Nanobody substitutions against a PilZ domain-containing protein from Acidobacteriota

Target: MEQRAQRRTKAMIPVRLSGTDARGEIFEETLEAQDVSRRGLSVLTRRDLAVSSTISIVIPGRGRFQPGQGPSDFLVDATVVRVEKSGDLNRIALRFVGATLATYSAETV

Starting nanobody, numbered sequentially along its chain: EVQLVESGGGLVQTGDSLRLSCAASGSDSIISIMAWFRQAPGKQRELVARVGIGGSTDYADFAKVRFTISRDTAKQTVYLQMSSLRPEDTAVYYCAVLADGIAYWGQGTQVTVSS

Modelled complex:
Amino acid sequence: MEQRAQRRTKAMIPVRLSGTDARGEIFEETLEAQDVSRRGLSVLTRRDLAVSSTISIVIPGRGRFQPGQGPSDFLVDATVVRVEKSGDLNRIALRFVGATLATYSAETV
Amino acid sequence: EVQLVESGGGLVQTGDSLRLSCAASGSDSIISIMAWFRQAPGKQRELVARVGIGGSTDYADFAKVRFTISRDTAKQTVYLQMSSLRPEDTAVYYCAVLADGIAYWGQGTQVTVSS
Repeated sequence: MEQRAQRRTKAMIPVRLSGTDARGEIFEETLEAQDVSRRGLSVLTRRDLAVSSTISIVIPGRGRFQPGQGPSDFLVDATVVRVEKSGDLNRIALRFVGATLATYSAETV
Repeated sequence: EVQLVESGGGLVQTGDSLRLSCAASGSDSIISIMAWFRQAPGKQRELVARVGIGGSTDYADFAKVRFTISRDTAKQTVYLQMSSLRPEDTAVYYCAVLADGIAYWGQGTQVTVSS
């Protein structure tokens, strides 16, 4: 594939992140995942998050399939595994704890 | 709207233990964070501990050894087990939950630790 796609092509997966930032303040933000795998995701945010801290994540509609109802939301805690500065933003890499994103596949994205 | 019912506070002696409870009800919204804060007289409210949607916990430094937070997701209830209480733990303890981007706060429960 050529270089990464144009800036107008974005991940279509909204994720709700909540936690305590590096100053101890509780926050919740809805962000667009920059990439997603079965074991984690990354986002861009202005928040200062500490490596090894935990973040709670909700990904709507990407949970386990429910008989007769379709997929629920994916609910997971994640660990901050990398923080990379990018101008005024931080790229945060998150690894899921205790669950994987089983319903996510390249075919559905 | 989320409604919070706190319980378990009271007057105890130095060295005692207490367990605080906070039950959340009144909404089908997903509760992402459940937390305990405290406010001593003349001080700003401070985080004691929080527990995430998957059960992961974070603690303030003063709480790491003596306090344990937990949540029961089926009952939407958060607990704070406090051990080896000291007079400096005297404060109003507040339950807080985060749902749909809104922080809901309980009315607070007084914990008083005498010498």

All structures here are computer models, and every effect on binding is predicted from them rather than measured.

1. S32->H, in CDR1, is predicted to impair binding relative to the starting design. The serine hydrogen-bonds to target S18 and E28, whereas the histidine variant cannot be placed reliably on the target. An imidazole ring may be too bulky for this small polar site. The starting design remains the current lead.

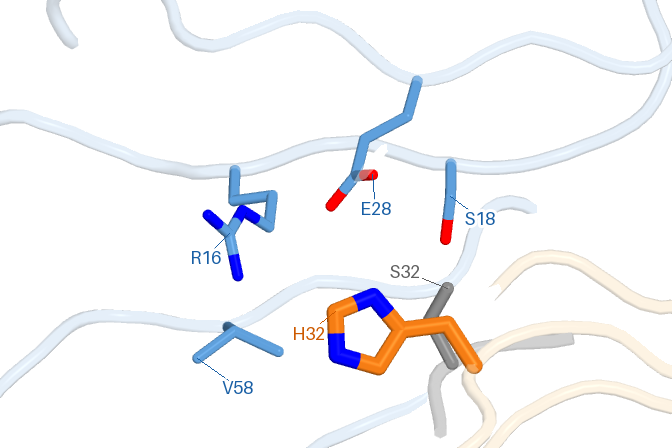
S32->H near target R16, S18, E28 and V58, with the old side chain gray, the new one orange and target residues blue. The close-ups each come from a single predicted structure, whose polar contacts are dashed; the description keeps to bonds found in a majority of the models.

2. With R50->Y/G55->L/S56->P in CDR2, computed binding goes down sharply, and the set is dropped. In the current lead, R50 hydrogen-bonds to target T20 and the backbone of target T54, while binder G55 and S56 bond to target D77. The variant has no dependable modelled complex. Disruption of this polar network is a likely cause, but no single substitution can be blamed.

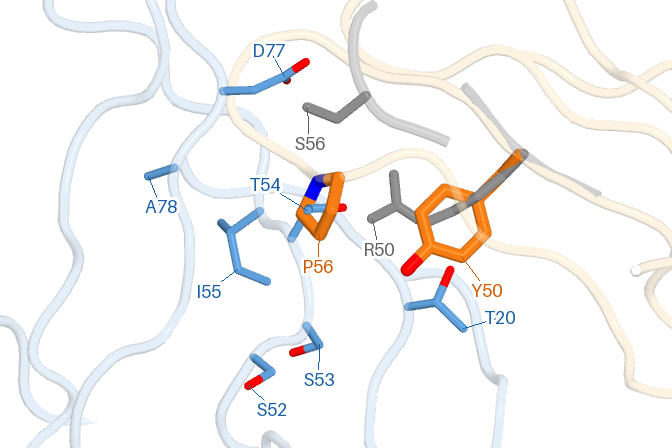
R50->Y and S56->P laid onto the earlier design's pose, near target T20, T54 and D77.

3. L98->A, in CDR3, is predicted to improve binding greatly. Leucine rests against target I26 and E28; alanine keeps both and also reaches target F27. Binder I33 and A96 now meet target I26 too, suggesting that the shorter side chain lets this strand settle closer. The gain comes although binder S32 loses its hydrogen bonds and R50 its bond to the backbone of target T54. This design becomes the current lead.

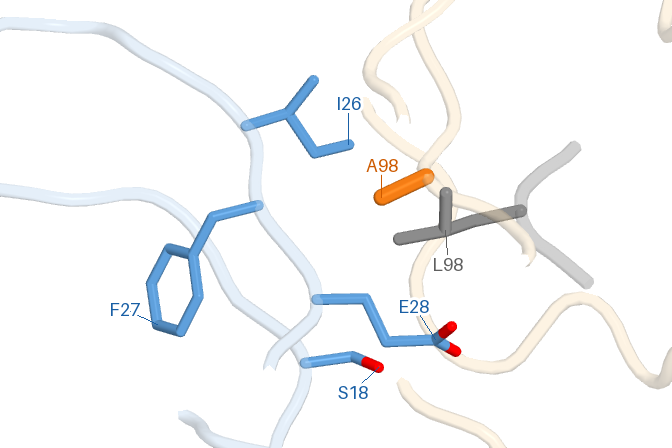
L98->A beside target I26, F27 and E28.

4. G54->P, in CDR2, is expected to give a much weaker binder and is not kept. The glycine backbone hydrogen-bonds to target D77. Proline, which has no amide hydrogen, lies against target L75 instead, and binder I53 and G55 also lose their backbone bonds to D77. The rigid ring probably distorts the turn that holds the aspartate.

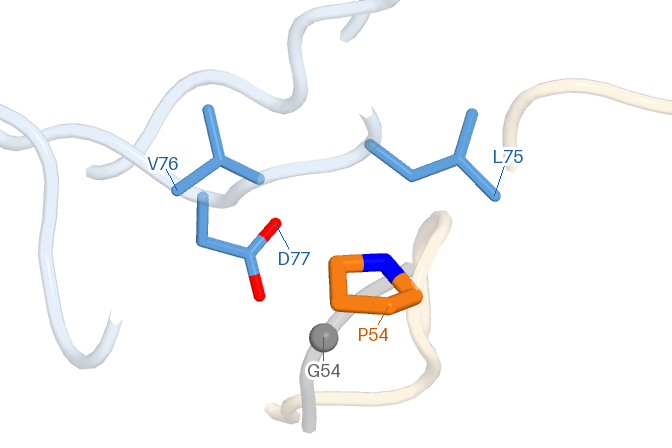
G54->P beside target L75, V76 and D77.

5. Computed binding goes down steeply with I33->Q/A99->N/A103->W, spanning CDR1 and CDR3. Q33 retains isoleucine's contact with target S18 and I26 and adds hydrogen bonds to the backbone of target G19 and F27. N99, like alanine, only grazes target E28, while W103 makes fuller contact with target I26. However, binder R50, I53 and D58 lose bonds to target T20, D77 and T54, respectively. The larger side chains may together displace CDR2. The current lead stands.

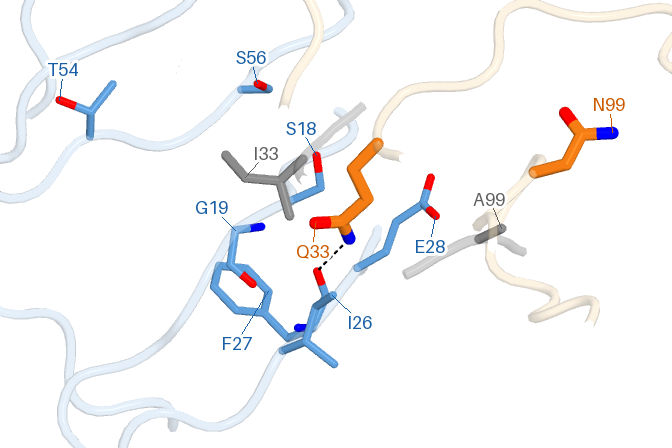
I33->Q and A99->N near target S18, G19, I26, F27 and E28.

6. G54->Y is predicted to impair binding severely and is not carried forward. Tyrosine preserves the backbone bond to target D77 and adds packing against target L75 and V76, so the contacts do not explain the loss. Giving up glycine's flexibility may be costly with the present neighbors.

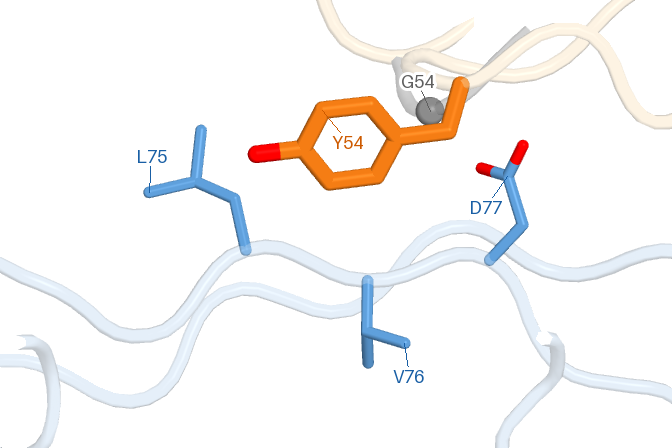
G54->Y beside target L75, V76 and D77.

7. The design carrying S56->P alone is expected to be a far weaker binder. This CDR2 serine hydrogen-bonds to target D77 through both backbone and side chain. Proline still touches D77 but can donate neither bond, and binder G55 loses its backbone bond as well. The carboxylate appears to need donors here, and the serine stays.

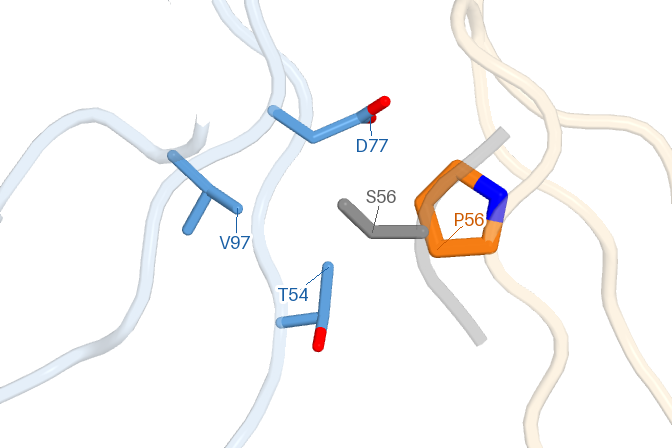
S56->P near target T54, D77 and V97.

8. I30->Y, in CDR1, leaves computed binding essentially unchanged. In the current lead, isoleucine only brushes target E28. Tyrosine lies against target V58, D73 and L75 and hydrogen-bonds to D73, while binder A98 loses contact with target F27. The added contacts bring no evident net benefit, and the substitution is not adopted.

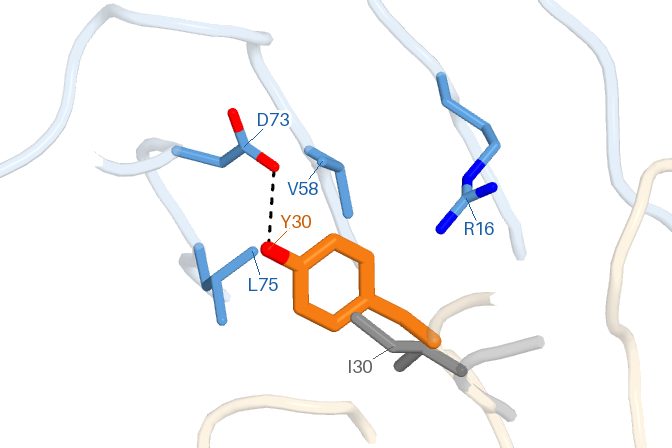
I30->Y near target R16, V58, D73 and L75.

9. A96->M, in CDR3, is predicted to impair binding heavily. Both residues contact target I26, but with methionine, binder I33 parts from I26, A98 from target F27, and D58 from the backbone of target T54. Although binder S32 regains its hydrogen bonds, the longer side chain seems to prop the surfaces apart. Alanine is retained.

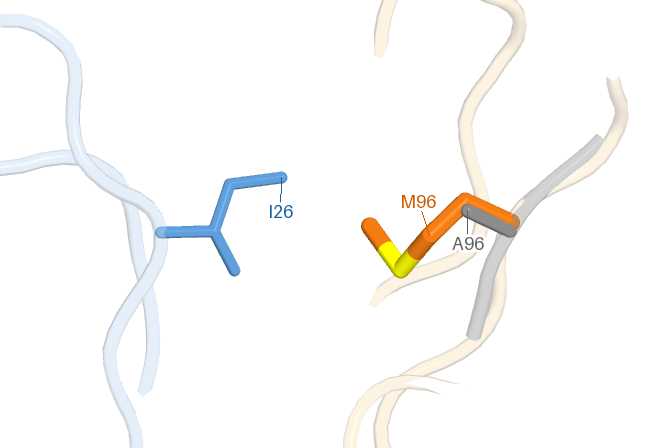
A96->M beside target I26, with the old binder laid onto the new pose.

10. With A103->V, in CDR3, computed binding goes up. Alanine scarcely reaches target I26, whereas valine packs against both I26 and F27, plausibly filling a hydrophobic gap. Binder S32 recovers its bonds to target S18 and E28, and the backbone of binder I30 bonds to target R16, although A96 and A98 give up contact with target I26 and F27, respectively. This design is now the current lead.

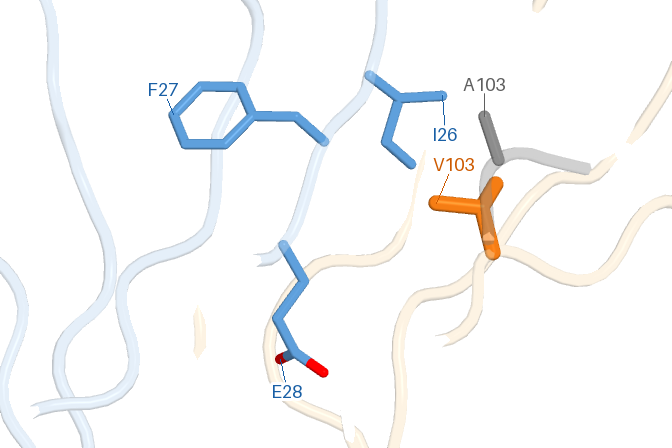
A103->V beside target I26, F27 and E28.

11. I33->S/I53->F/G54->Y, across CDR1 and CDR2, is expected to make a stronger binder. S33 trades packing on target S18, G19 and I26 for a hydrogen bond to S18, and binder R50 now reaches the S18 backbone and G19. F53 extends isoleucine's packing on target S56, L75 and V76 to V58, keeping the backbone bond to target D77 but not that to target S56. Y54 covers target L75, V76 and D77 and also keeps its backbone bond. Because G54->Y alone was strongly unfavorable in design 6, its effect probably depends on its surroundings. No one substitution can take the credit, and all three enter the current lead.

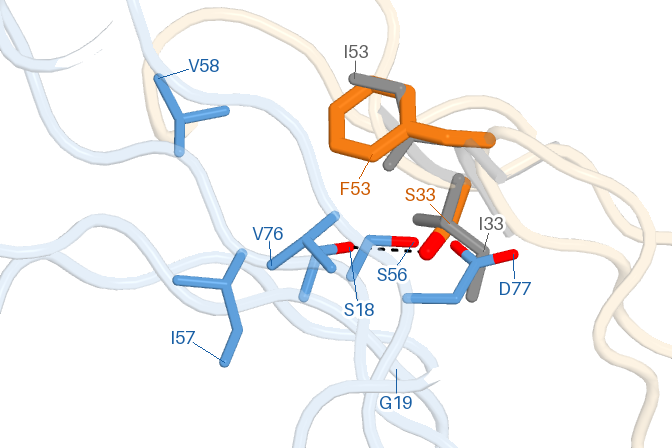
I53->F and I33->S near target S18, G19, S56, V58, V76 and D77.

12. S33->A is predicted to impair binding. Alanine still touches target S18 but cannot hydrogen-bond to it. Binder R50 also loses its bond to the S18 backbone, and Y54 and G55 lose contacts with target D77. Since only a hydroxyl is removed, that group appears to matter in this setting, and serine is kept.

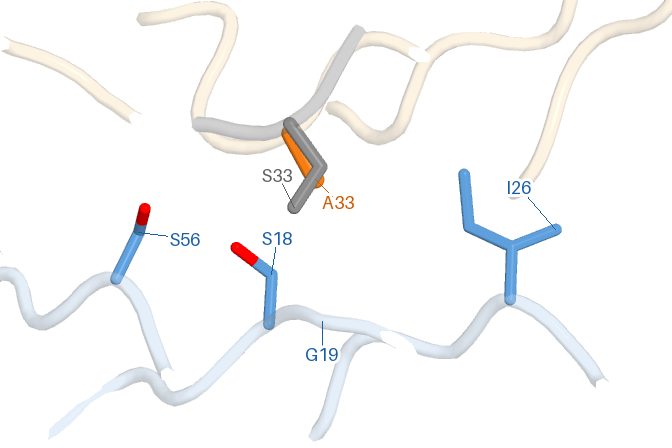
S33->A near target S18, G19, I26 and S56.

13. I30->N is expected to bind about as well as the current lead, which stays in place. Isoleucine here touches target V58 and L75; asparagine touches only L75. Elsewhere, binder F53 and A99 gain backbone bonds while R50, F53 and Y54 each shed a contact. As in design 8, position 30 seems to contribute little.

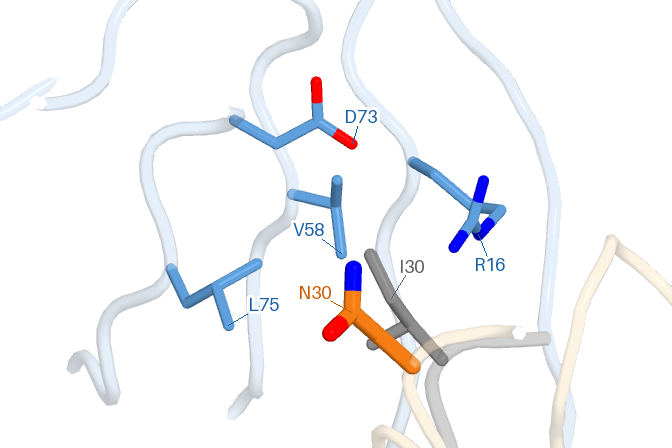
I30->N near target R16, V58, D73 and L75.

14. Computed binding goes down with R50->L/T57->L/D58->R in CDR2. L50 still rests on target G19 and T20 but lacks arginine's hydrogen bonds to target S18, T54 and S56. L57 packs against target T54 and D77, where threonine only skimmed T54. R58 abandons aspartate's bonds to T54 for target T20 and the backbone of target D21. The new contacts apparently fail to repay the lost polar network, though the individual effects cannot be separated. None of the three is kept.

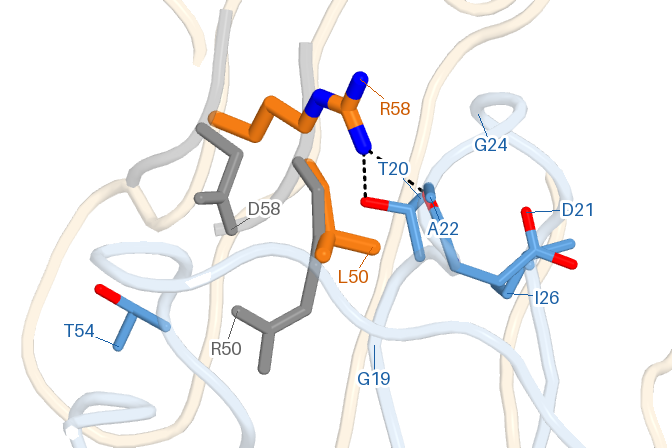
R50->L and D58->R near target G19, T20, D21 and T54.

15. F53->M makes little difference to computed binding. Methionine covers the same target residues, S56, V58, L75 and V76, keeps the backbone bond to target D77 and adds one to target S56. Binder D100 loses its salt bridge with target R16, and R50 its bond to the backbone of target S18. The patch seems to accept hydrophobic bulk whether aromatic or not. The current lead keeps phenylalanine.

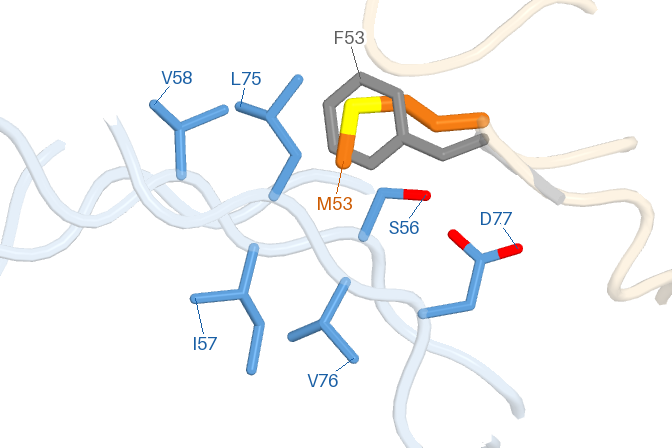
F53->M beside target S56, V58, L75, V76 and D77.

16. I30->L/S32->T/G101->L, in CDR1 and CDR3, is predicted neither to improve nor to impair binding appreciably. L30 retains target L75 but not V58. T32 preserves serine's hydrogen bonds to target S18, E28 and S56, consistent with a site suited to a small hydroxyl residue. L101 keeps glycine's backbone bond to target E28 and adds packing on target R16, E28 and E29, but binder D100 loses its salt bridge with R16. Gains and losses may cancel, and the current lead is unchanged.

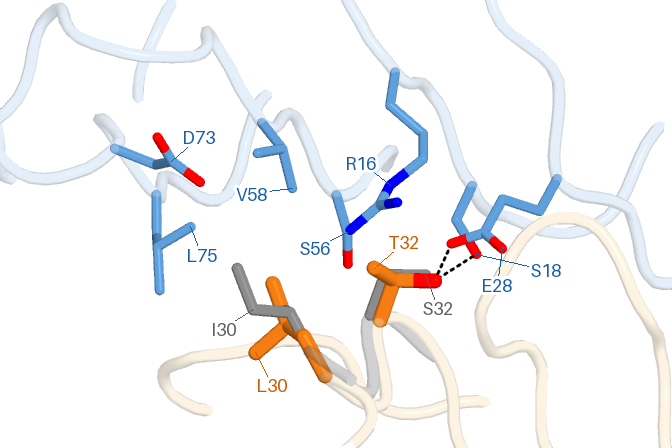
S32->T and I30->L near target R16, S18, E28, V58 and L75.

17. G52->P, in CDR2, is expected to produce a much weaker binder and is discarded. Glycine makes only glancing contact with target S56 and D77, yet the proline variant yields no trustworthy binding orientation. Position 52 directly precedes the stretch that holds D77, so proline may prevent the loop from taking the necessary shape.

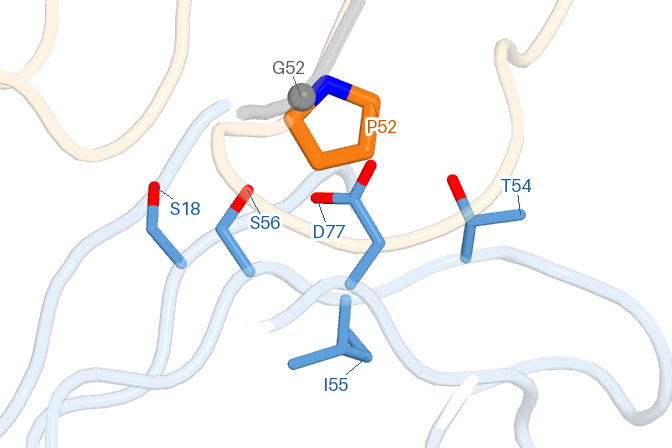
G52->P laid onto the earlier design's pose, near target T54, S56 and D77.

The best design overall is design 11, which carries I33->S/I53->F/G54->Y/L98->A/A103->V. It is expected to be a much stronger binder than the starting nanobody, and its interface is modelled with confidence.

Final sequence: EVQLVESGGGLVQTGDSLRLSCAASGSDSIISSMAWFRQAPGKQRELVARVGFYGSTDYADFAKVRFTISRDTAKQTVYLQMSSLRPEDTAVYYCAVAADGIVYWGQGTQVTVSS

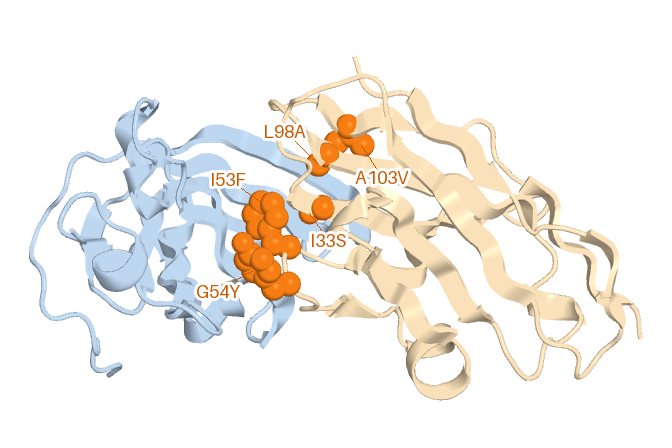
The final complex, with the target pale blue, the binder pale orange and side chains that differ from the start as orange spheres.

Against this target, the predictions favor a CDR2 that surrounds target D77 with hydrogen bonds from the backbone of binder residues 53 to 56 and the hydroxyl of binder S56. Binder R50 and D58 extend this polar network to target S18, T54 and S56, and the sets that replaced R50 fared worse. A large hydrophobic residue at binder position 53, phenylalanine or methionine, suits the patch around target V58, L75 and V76. Tyrosine at binder position 54 is supported only in the later background, alongside S33 and F53.

At target I26, F27 and E28, the predictions favor compact nonpolar side chains in CDR3: alanine at 96 and 98 and valine at 103. Near target S18 and E28, they favor small hydroxyl residues in CDR1, serine or threonine at 32 and serine at 33. Binder position 30 is permissive. The choices to avoid are proline at binder positions 52, 54 and 56, histidine at 32, and bulky side chains at 96 and 98, where a close fit appears to count for more than a larger residue.